Scientist: How does an antibody grip a patch of strands and loops where aromatic rings lie among acidic side chains and exposed backbone? It has to cover the rings without stranding polar groups. Our target is a bacterial protein, annotated as a putative restriction endonuclease domain-containing protein.

The target sequence is: MSTPPKTFITPEQYLEHERKAEYKSEYYHGEVFAMSGVSRKHDLIAAQLHLLVGQHLRGKKCRWHTADMRVLVAPSGLYTYPDLSATCEEPQYADAHVDTLINPTLIVEITSPS

The starting antibody Fv is: VH: QVQLQQSDAELVKPGASVKISCKASGYTFTDYLIHWAKQKPEQGLEWIGYISPYDGDTKYNEKFKGKATLTADKSSSTAYMQLNSLTSEDSAVYFCKRGDGAHWGQGTTLTVSS VL: DIQMTQSPASLSVSVGETVTITCRASENVRGVLAWYQQKQGKSPQLLVYAADNLADGVPSRFSGSGSGTQYSLKINSLQSEDFGSYYCQHSTRRAITFGGGTRLEIK

Computed backbone of the complex, before any changes:
Amino acid sequence: MSTPPKTFITPEQYLEHERKAEYKSEYYHGEVFAMSGVSRKHDLIAAQLHLLVGQHLRGKKCRWHTADMRVLVAPSGLYTYPDLSATCEEPQYADAHVDTLINPTLIVEITSPS
Amino acid sequence: QVQLQQSDAELVKPGASVKISCKASGYTFTDYLIHWAKQKPEQGLEWIGYISPYDGDTKYNEKFKGKATLTADKSSSTAYMQLNSLTSEDSAVYFCKRGDGAHWGQGTTLTVSS
Amino acid sequence: DIQMTQSPASLSVSVGETVTITCRASENVRGVLAWYQQKQGKSPQLLVYAADNLADGVPSRFSGSGSGTQYSLKINSLQSEDFGSYYCQHSTRRAITFGGGTRLEIK
Repeated sequence: MSTPPKTFITPEQYLEHERKAEYKSEYYHGEVFAMSGVSRKHDLIAAQLHLLVGQHLRGKKCRWHTADMRVLVAPSGLYTYPDLSATCEEPQYADAHVDTLINPTLIVEITSPS
Repeated sequence: QVQLQQSDAELVKPGASVKISCKASGYTFTDYLIHWAKQKPEQGLEWIGYISPYDGDTKYNEKFKGKATLTADKSSSTAYMQLNSLTSEDSAVYFCKRGDGAHWGQGTTLTVSS
Repeated sequence: DIQMTQSPASLSVSVGETVTITCRASENVRGVLAWYQQKQGKSPQLLVYAADNLADGVPSRFSGSGSGTQYSLKINSLQSEDFGSYYCQHSTRRAITFGGGTRLEIK
């Protein structure tokens, strides 16, 4: 007889599930939240954001990432996928999977007016 | 044994403010968000917002911005919701719930009487 | 904001019948959906989380299903203690929204 699943989710449990998930989700204090899809306008703005930031950071000791990079937003404990994230120091990751950046120096979110 | 104990029913006049409490016990208060919901008589549930007791972070349903203010006190393991500028439309039962949905307060009935 | 349409709004059924309640979201909520039961005068009780996981202590006659924009709660072999109101809830963009509710009355 299997043990009933828990409603509280640890960060480690979230990451394990998230790596297998078809869709991205956020994690915050034991809760998982779905993320919205992107509009055409959001996508166009994101492309311009990456062009401008990339131009500014090219040639420096910085790496930046698209919304496919999962990031821990310290100290709040939020796990999310920012529209852009960057680090200009030696990158650090949550574990050996090397798929969750924990020391971003820049996080950008594109917000929708409505 | 996890419990969310809410303050007693309130009868108040229009224009007043009220502060409803939600005292948590039986778990680590700062590990979970506390959400608040409104339910008018014979109507459905409406989400008001959340607070993180860990660092005080809040998010509100747009309909309740300016109406509700959420706070939390770590030392007493108590979340609070203040409702301002009360009208008869604010007469409802108000619930707090732990973010995972597994535990709800018993509800606090607010009656705003002219 | 994500709209939730829950149906039916009410129904009357006999003990032993099978009931299905549905929620439709205006956009993909990616399985982050819960179901609650609320008896008159009481607080809601969690039945299902993450679309298809039964909460602790919930009888196996309850089951959740669905994906994307459409989700269902099924009650097999309805019991007299199952009457009351049922609500779905999605969790998206660190916000939650409840469905409009379904009042289940026993004939």

Colleague: All structures and outcomes here are model predictions, not measurements. Numbering runs sequentially along each chain, without an antibody numbering scheme. We compare each variant with the parent sequence, meaning the best design so far.

Scientist: What happens with valine in place of heavy-chain Leu33, in CDR-H1?

Colleague: It scores far below the parent sequence. Leucine rests against target Tyr28 and His29, whereas the valine variant cannot be placed reliably on the target. Valine is shorter and branches nearer the backbone, so it may fit those rings poorly.

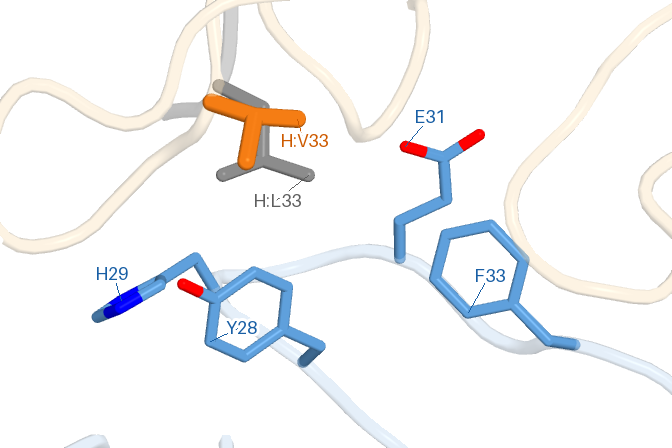
Valine in place of heavy-chain Leu33, with the old side chain gray, the new one orange, and target Tyr28, His29, Glu31 and Phe33 blue. In every panel, a dashed line is a polar contact in that particular model; some don't hold up in repeat predictions, and the text doesn't count them.

Scientist: And isoleucine in place of heavy-chain Asp57, in CDR-H2?

Colleague: That is a predicted loss. Aspartate forms a hydrogen bond with target Tyr28, while isoleucine only grazes that residue. A hydrocarbon side chain cannot partner the tyrosine hydroxyl, and it seems to offer little packing in return.

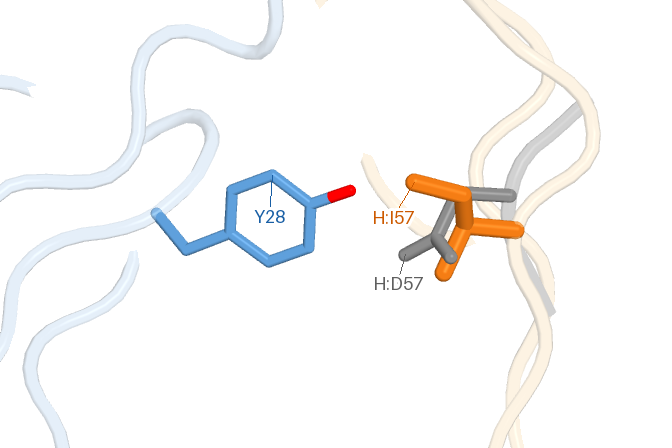
Isoleucine in place of heavy-chain Asp57, beside target Tyr28.

Scientist: What about tryptophan in place of heavy-chain Tyr32, together with tyrosine in place of light-chain Ser91?

Colleague: Predicted binding is much weaker. In the parent sequence, heavy-chain Tyr32 in CDR-H1 lies against target Phe8. Light-chain Ser91 in CDR-L3 touches target Phe33 and shares a backbone hydrogen bond with target Ala34. The variant has no dependable binding arrangement. Both swaps add bulk, so crowding is plausible, but neither can be blamed individually.

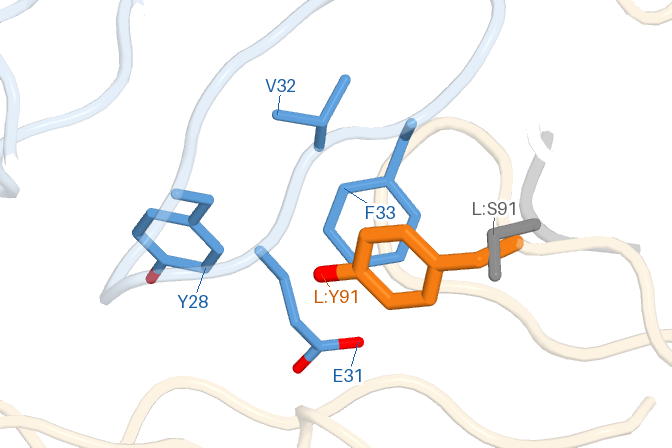
Tyrosine in place of light-chain Ser91, overlaid on the parent sequence's pose near target Tyr28, Glu31, Val32 and Phe33.

Scientist: How does glutamate in place of light-chain Arg94, in CDR-L3, fare?

Colleague: It scores about level with the parent sequence, so arginine stays. Arg94 makes a salt bridge with target Glu26 and leans on target Tyr28, Phe33 and Leu78; glutamate holds no lasting contact. However, light-chain Arg93 takes over the salt bridge, giving up its hydrogen bonds to target Ala34 and Ser36, and heavy-chain Leu33 reaches target Phe33. That rearrangement may cushion the charge reversal.

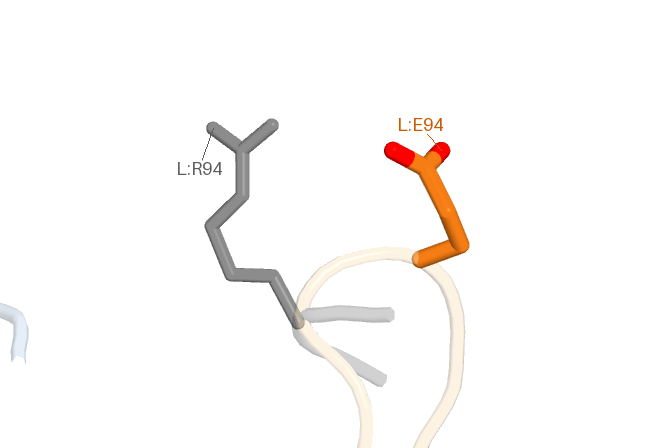
Glutamate in place of light-chain Arg94, with the earlier binder overlaid on the new pose.

Scientist: Suppose we have threonine in place of heavy-chain Ser52 and tyrosine in place of light-chain Arg30?

Colleague: The pair is inferior by the score. In CDR-H2, serine's hydrogen bond to target His29 gives way to one from threonine to target Tyr28, with packing against both rings. In CDR-L1, tyrosine keeps arginine's contacts with target Tyr23 and Ala34 but loses the hydrogen bond to the backbone of target Met35. Either lost bond could matter, and this variant cannot separate them.

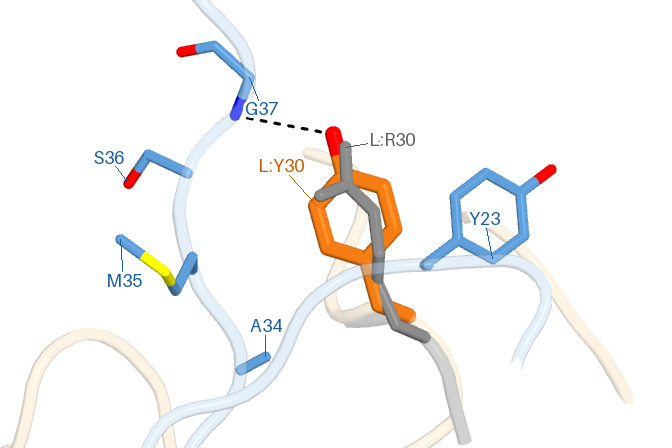
Tyrosine in place of light-chain Arg30, near target Tyr23, Ala34, Met35 and Ser36.

Scientist: What does valine in place of light-chain Ser91 do?

Colleague: It brings a large predicted loss. Serine's contacts with target Phe33 and Ala34 give way to a complex too uncertain to interpret. Perhaps branching right beside the backbone disturbs the loop where it pairs with the target's main chain.

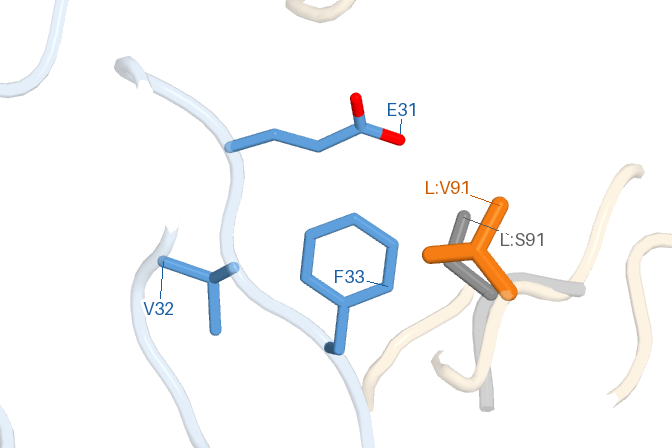
Valine in place of light-chain Ser91, near target Glu31, Val32 and Phe33.

Scientist: How about serine in place of heavy-chain Asp31, plus tyrosine in place of heavy-chain Asp57?

Colleague: This variant scores below the parent sequence. Heavy-chain position 31, in CDR-H1, only skims the target with either residue. Tyrosine at position 57 lies against target Tyr28 without aspartate's hydrogen bond, while light-chain Arg94 gains a salt bridge to target Glu109. Losing that hydrogen bond echoes the isoleucine variant, although the Asp31 swap may contribute too.

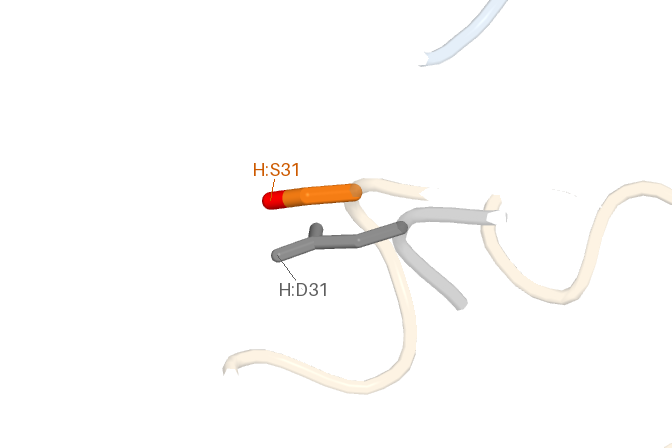
Serine in place of heavy-chain Asp31, with no target residue near enough to show.

Scientist: And valine in place of heavy-chain Ser52?

Colleague: Predicted binding is weaker. Valine touches target Tyr28 and His29 but has no hydroxyl to keep serine's hydrogen bond to His29. The threonine variant also loses that bond, which suggests it is worth more here than added packing.

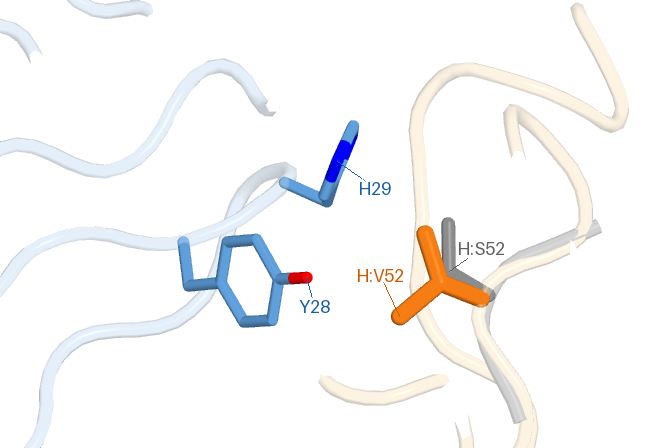
Valine in place of heavy-chain Ser52, beside target Tyr28 and His29.

Scientist: What comes of arginine in place of heavy-chain Gly99, with glutamine in place of light-chain Arg93?

Colleague: The result is far inferior by the score. The glycine, in CDR-H3, just brushes target Glu31. The original arginine, in CDR-L3, forms hydrogen bonds with target Ser36 and, backbone to backbone, Ala34. The variant yields no trustworthy pose. There may be too little room where glycine sits, or glutamine may unsettle the light-chain loop; the effects cannot be separated.

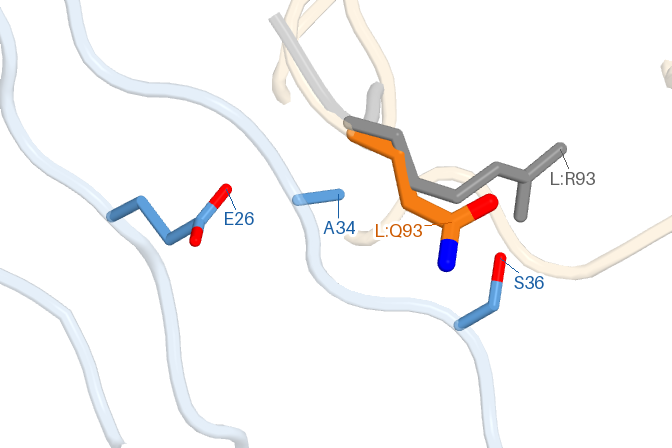
Glutamine in place of light-chain Arg93, near target Glu26, Ala34 and Ser36.

Scientist: What about glutamate in place of light-chain Arg30 and methionine in place of light-chain Ala95?

Colleague: That is a predicted gain, and both swaps enter the parent sequence. Glutamate keeps the contacts with target Tyr23 and Ala34 and bonds to the backbone of both Met35 and Ser36, where arginine reaches only Met35. A carboxylate is well suited to exposed backbone NH groups. Light-chain Glu27 also gains a hydrogen bond to target Ser36, while light-chain Arg93 stops packing there. Methionine in CDR-L3, like alanine, hardly meets target Phe33. The contacts point toward glutamate, but neither swap is tested alone.

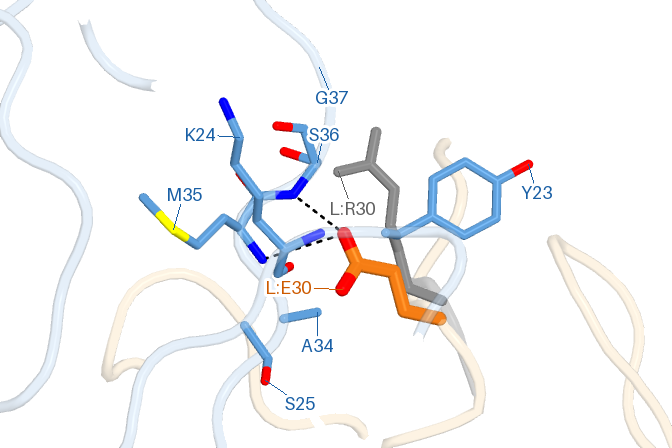
Glutamate in place of light-chain Arg30, near target Tyr23, Ala34, Met35 and Ser36.

Scientist: How does isoleucine in place of light-chain Val32, in CDR-L1, compare?

Colleague: It scores above the parent sequence and is carried forward. Both side chains sit against the target's Val32, Phe33 and Ala34. Since the partners are unchanged, the reason is an inference: one extra carbon may fill this hydrophobic patch more snugly.

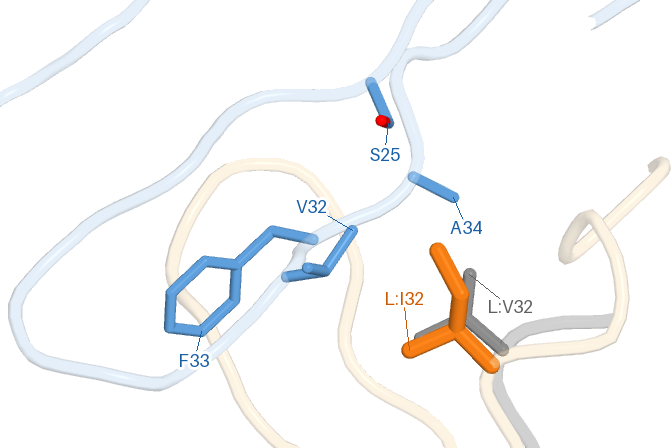
Isoleucine in place of light-chain Val32, near target Ser25, Val32, Phe33 and Ala34.

Scientist: And asparagine in place of light-chain Tyr49, in the framework?

Colleague: Predicted binding is essentially unchanged, and tyrosine stays. Its ring lies along target Lys6 and Thr7, which the smaller asparagine scarcely reaches. That packing apparently contributes little.

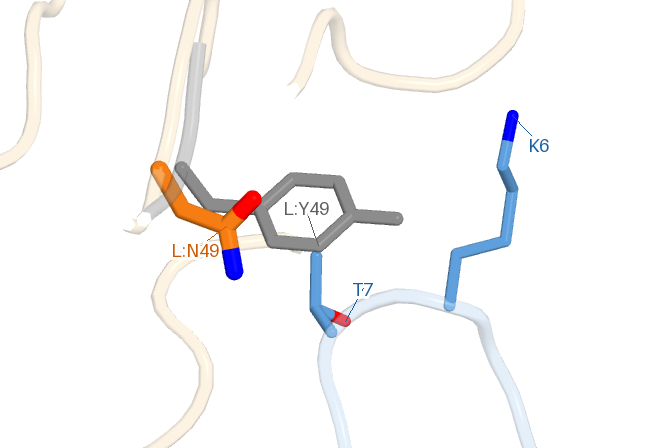
Asparagine in place of light-chain Tyr49, beside target Lys6 and Thr7.

Scientist: What happens with isoleucine in place of heavy-chain Leu33?

Colleague: The variant scores far below the parent sequence. Isoleucine still meets target Tyr28 and His29. Elsewhere, heavy-chain Ser52 gains contact with target Tyr28, and light-chain Arg94 loses its salt bridge to target Glu26. These changes do not readily explain so large a drop. Isoleucine shares valine's branching beside the backbone, so shape may be the issue.

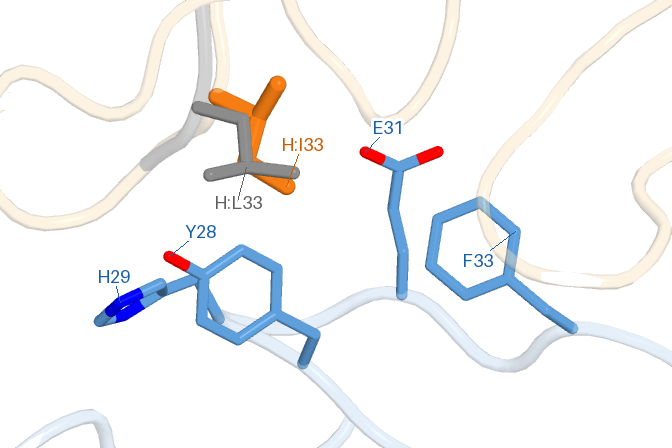
Isoleucine in place of heavy-chain Leu33, near target Tyr28, His29, Glu31 and Phe33.

Scientist: And tyrosine in place of heavy-chain Leu33?

Colleague: Again the predicted loss is large. Tyrosine contacts target Tyr28 and Phe33, leaving His29, and the antibody shifts on the target. Heavy-chain Tyr32 comes off target Phe8, heavy-chain Tyr50 comes off target Tyr28, and heavy-chain Ser52 loses its bond to target His29. The ring seems too large to fit without displacing its neighbors.

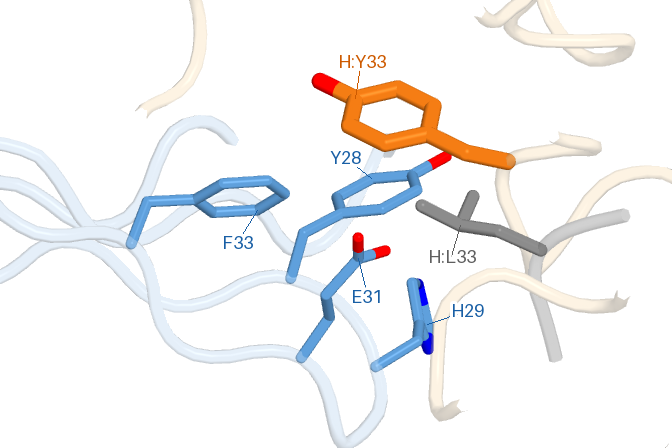
Tyrosine in place of heavy-chain Leu33, near target Tyr28, His29, Glu31 and Phe33.

Scientist: What does aspartate in place of light-chain Arg94 do?

Colleague: It is inferior by the score. Arginine's salt bridge to target Glu26 and its contacts with Phe33 and Leu78 disappear, and aspartate finds no stable partner. Light-chain Arg93 again picks up Glu26, but light-chain Glu30 loses its contact with target Ala34 and its bond to Met35, and light-chain Ile32 parts from target Val32. Glutamate is tolerated here in an earlier parent sequence, so charge alone is an unlikely explanation. The shorter side chain or the changed surroundings may matter.

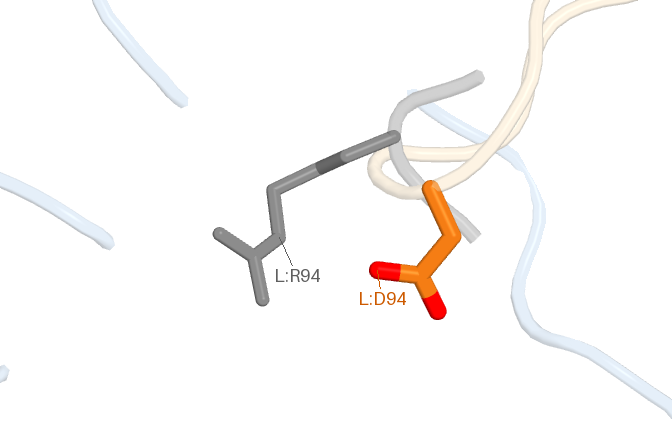
Aspartate in place of light-chain Arg94, with the earlier binder overlaid on the new pose.

Scientist: How about lysine in place of light-chain Ser91?

Colleague: Predicted binding is stronger, and lysine joins the parent sequence. It preserves the contact with target Phe33 and the backbone bond with Ala34, and adds a salt bridge to target Glu31. Light-chain Arg93 trades its bonds with target Ala34 and Ser36 for a salt bridge to Glu26 and packing against Phe33, while light-chain Glu30 loses its bond to target Met35. Unlike valine or tyrosine, lysine is slender and flexible, which probably lets it pass the ring and bring its charge to Glu31.

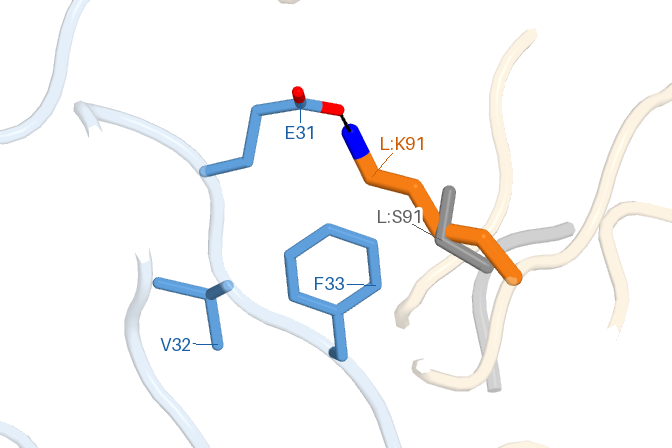
Lysine in place of light-chain Ser91, near target Glu31, Val32 and Phe33.

Scientist: And asparagine in place of heavy-chain Thr30, in CDR-H1?

Colleague: It scores about the same, so threonine remains. Either residue only grazes target His29, consistent with a position at the rim of the interface.

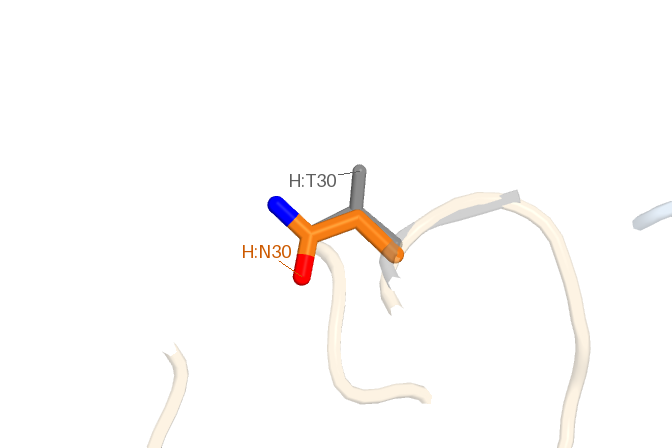
Asparagine in place of heavy-chain Thr30, with no target residue near enough to show.

Scientist: Which design comes out best overall?

Colleague: The one with light-chain Glu30, Ile32, Lys91 and Met95 and an unchanged heavy chain. It scores far above the starting design, and its interface is predicted with confidence.

Its sequence is: VH: QVQLQQSDAELVKPGASVKISCKASGYTFTDYLIHWAKQKPEQGLEWIGYISPYDGDTKYNEKFKGKATLTADKSSSTAYMQLNSLTSEDSAVYFCKRGDGAHWGQGTTLTVSS VL: DIQMTQSPASLSVSVGETVTITCRASENVEGILAWYQQKQGKSPQLLVYAADNLADGVPSRFSGSGSGTQYSLKINSLQSEDFGSYYCQHKTRRMITFGGGTRLEIK

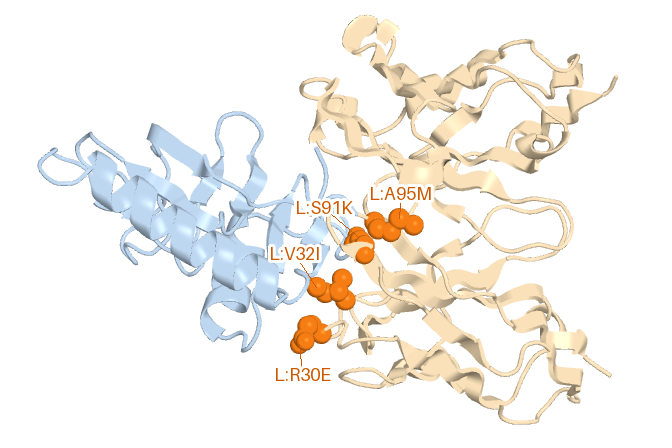
The whole final complex, with the target pale blue, the binder pale orange, and side chains that differ from the start as orange spheres.

Scientist: So what does this target want from a binder?

Colleague: Around target Tyr28 and His29, the predictions favor leucine at heavy-chain position 33, supported by the small hydrogen-bonding side chains of heavy-chain Ser52 and Asp57. Heavy-chain Tyr50 and Tyr54 also cover those rings, and heavy-chain His35 and Asp100 bond to target Glu31 and Thr7 respectively, though no swap tests these four.

On the light chain, they favor isoleucine at 32 against the target's Val32, Phe33 and Ala34, and a long, flexible, positive side chain at 91 that reaches target Glu31 while keeping the backbone bond to Ala34. Glutamate at light-chain 30, beside target Tyr23, is favored together with methionine at 95. Target Glu26 can pair with either light-chain Arg93 or Arg94, and Arg93 serves in the best design. Light-chain 49 and heavy-chain 30 appear indifferent to the swaps tried.

The predictions argue against valine, isoleucine or tyrosine at heavy-chain 33, valine at light-chain 91, aspartate at light-chain 94, and trading the hydrogen bonds of heavy-chain 52 and 57 for hydrophobic bulk. Tyrosine at light-chain 91, glutamine at light-chain 93 and larger residues at heavy-chain 32 and 99 are also suspect, though each appears only in a paired swap.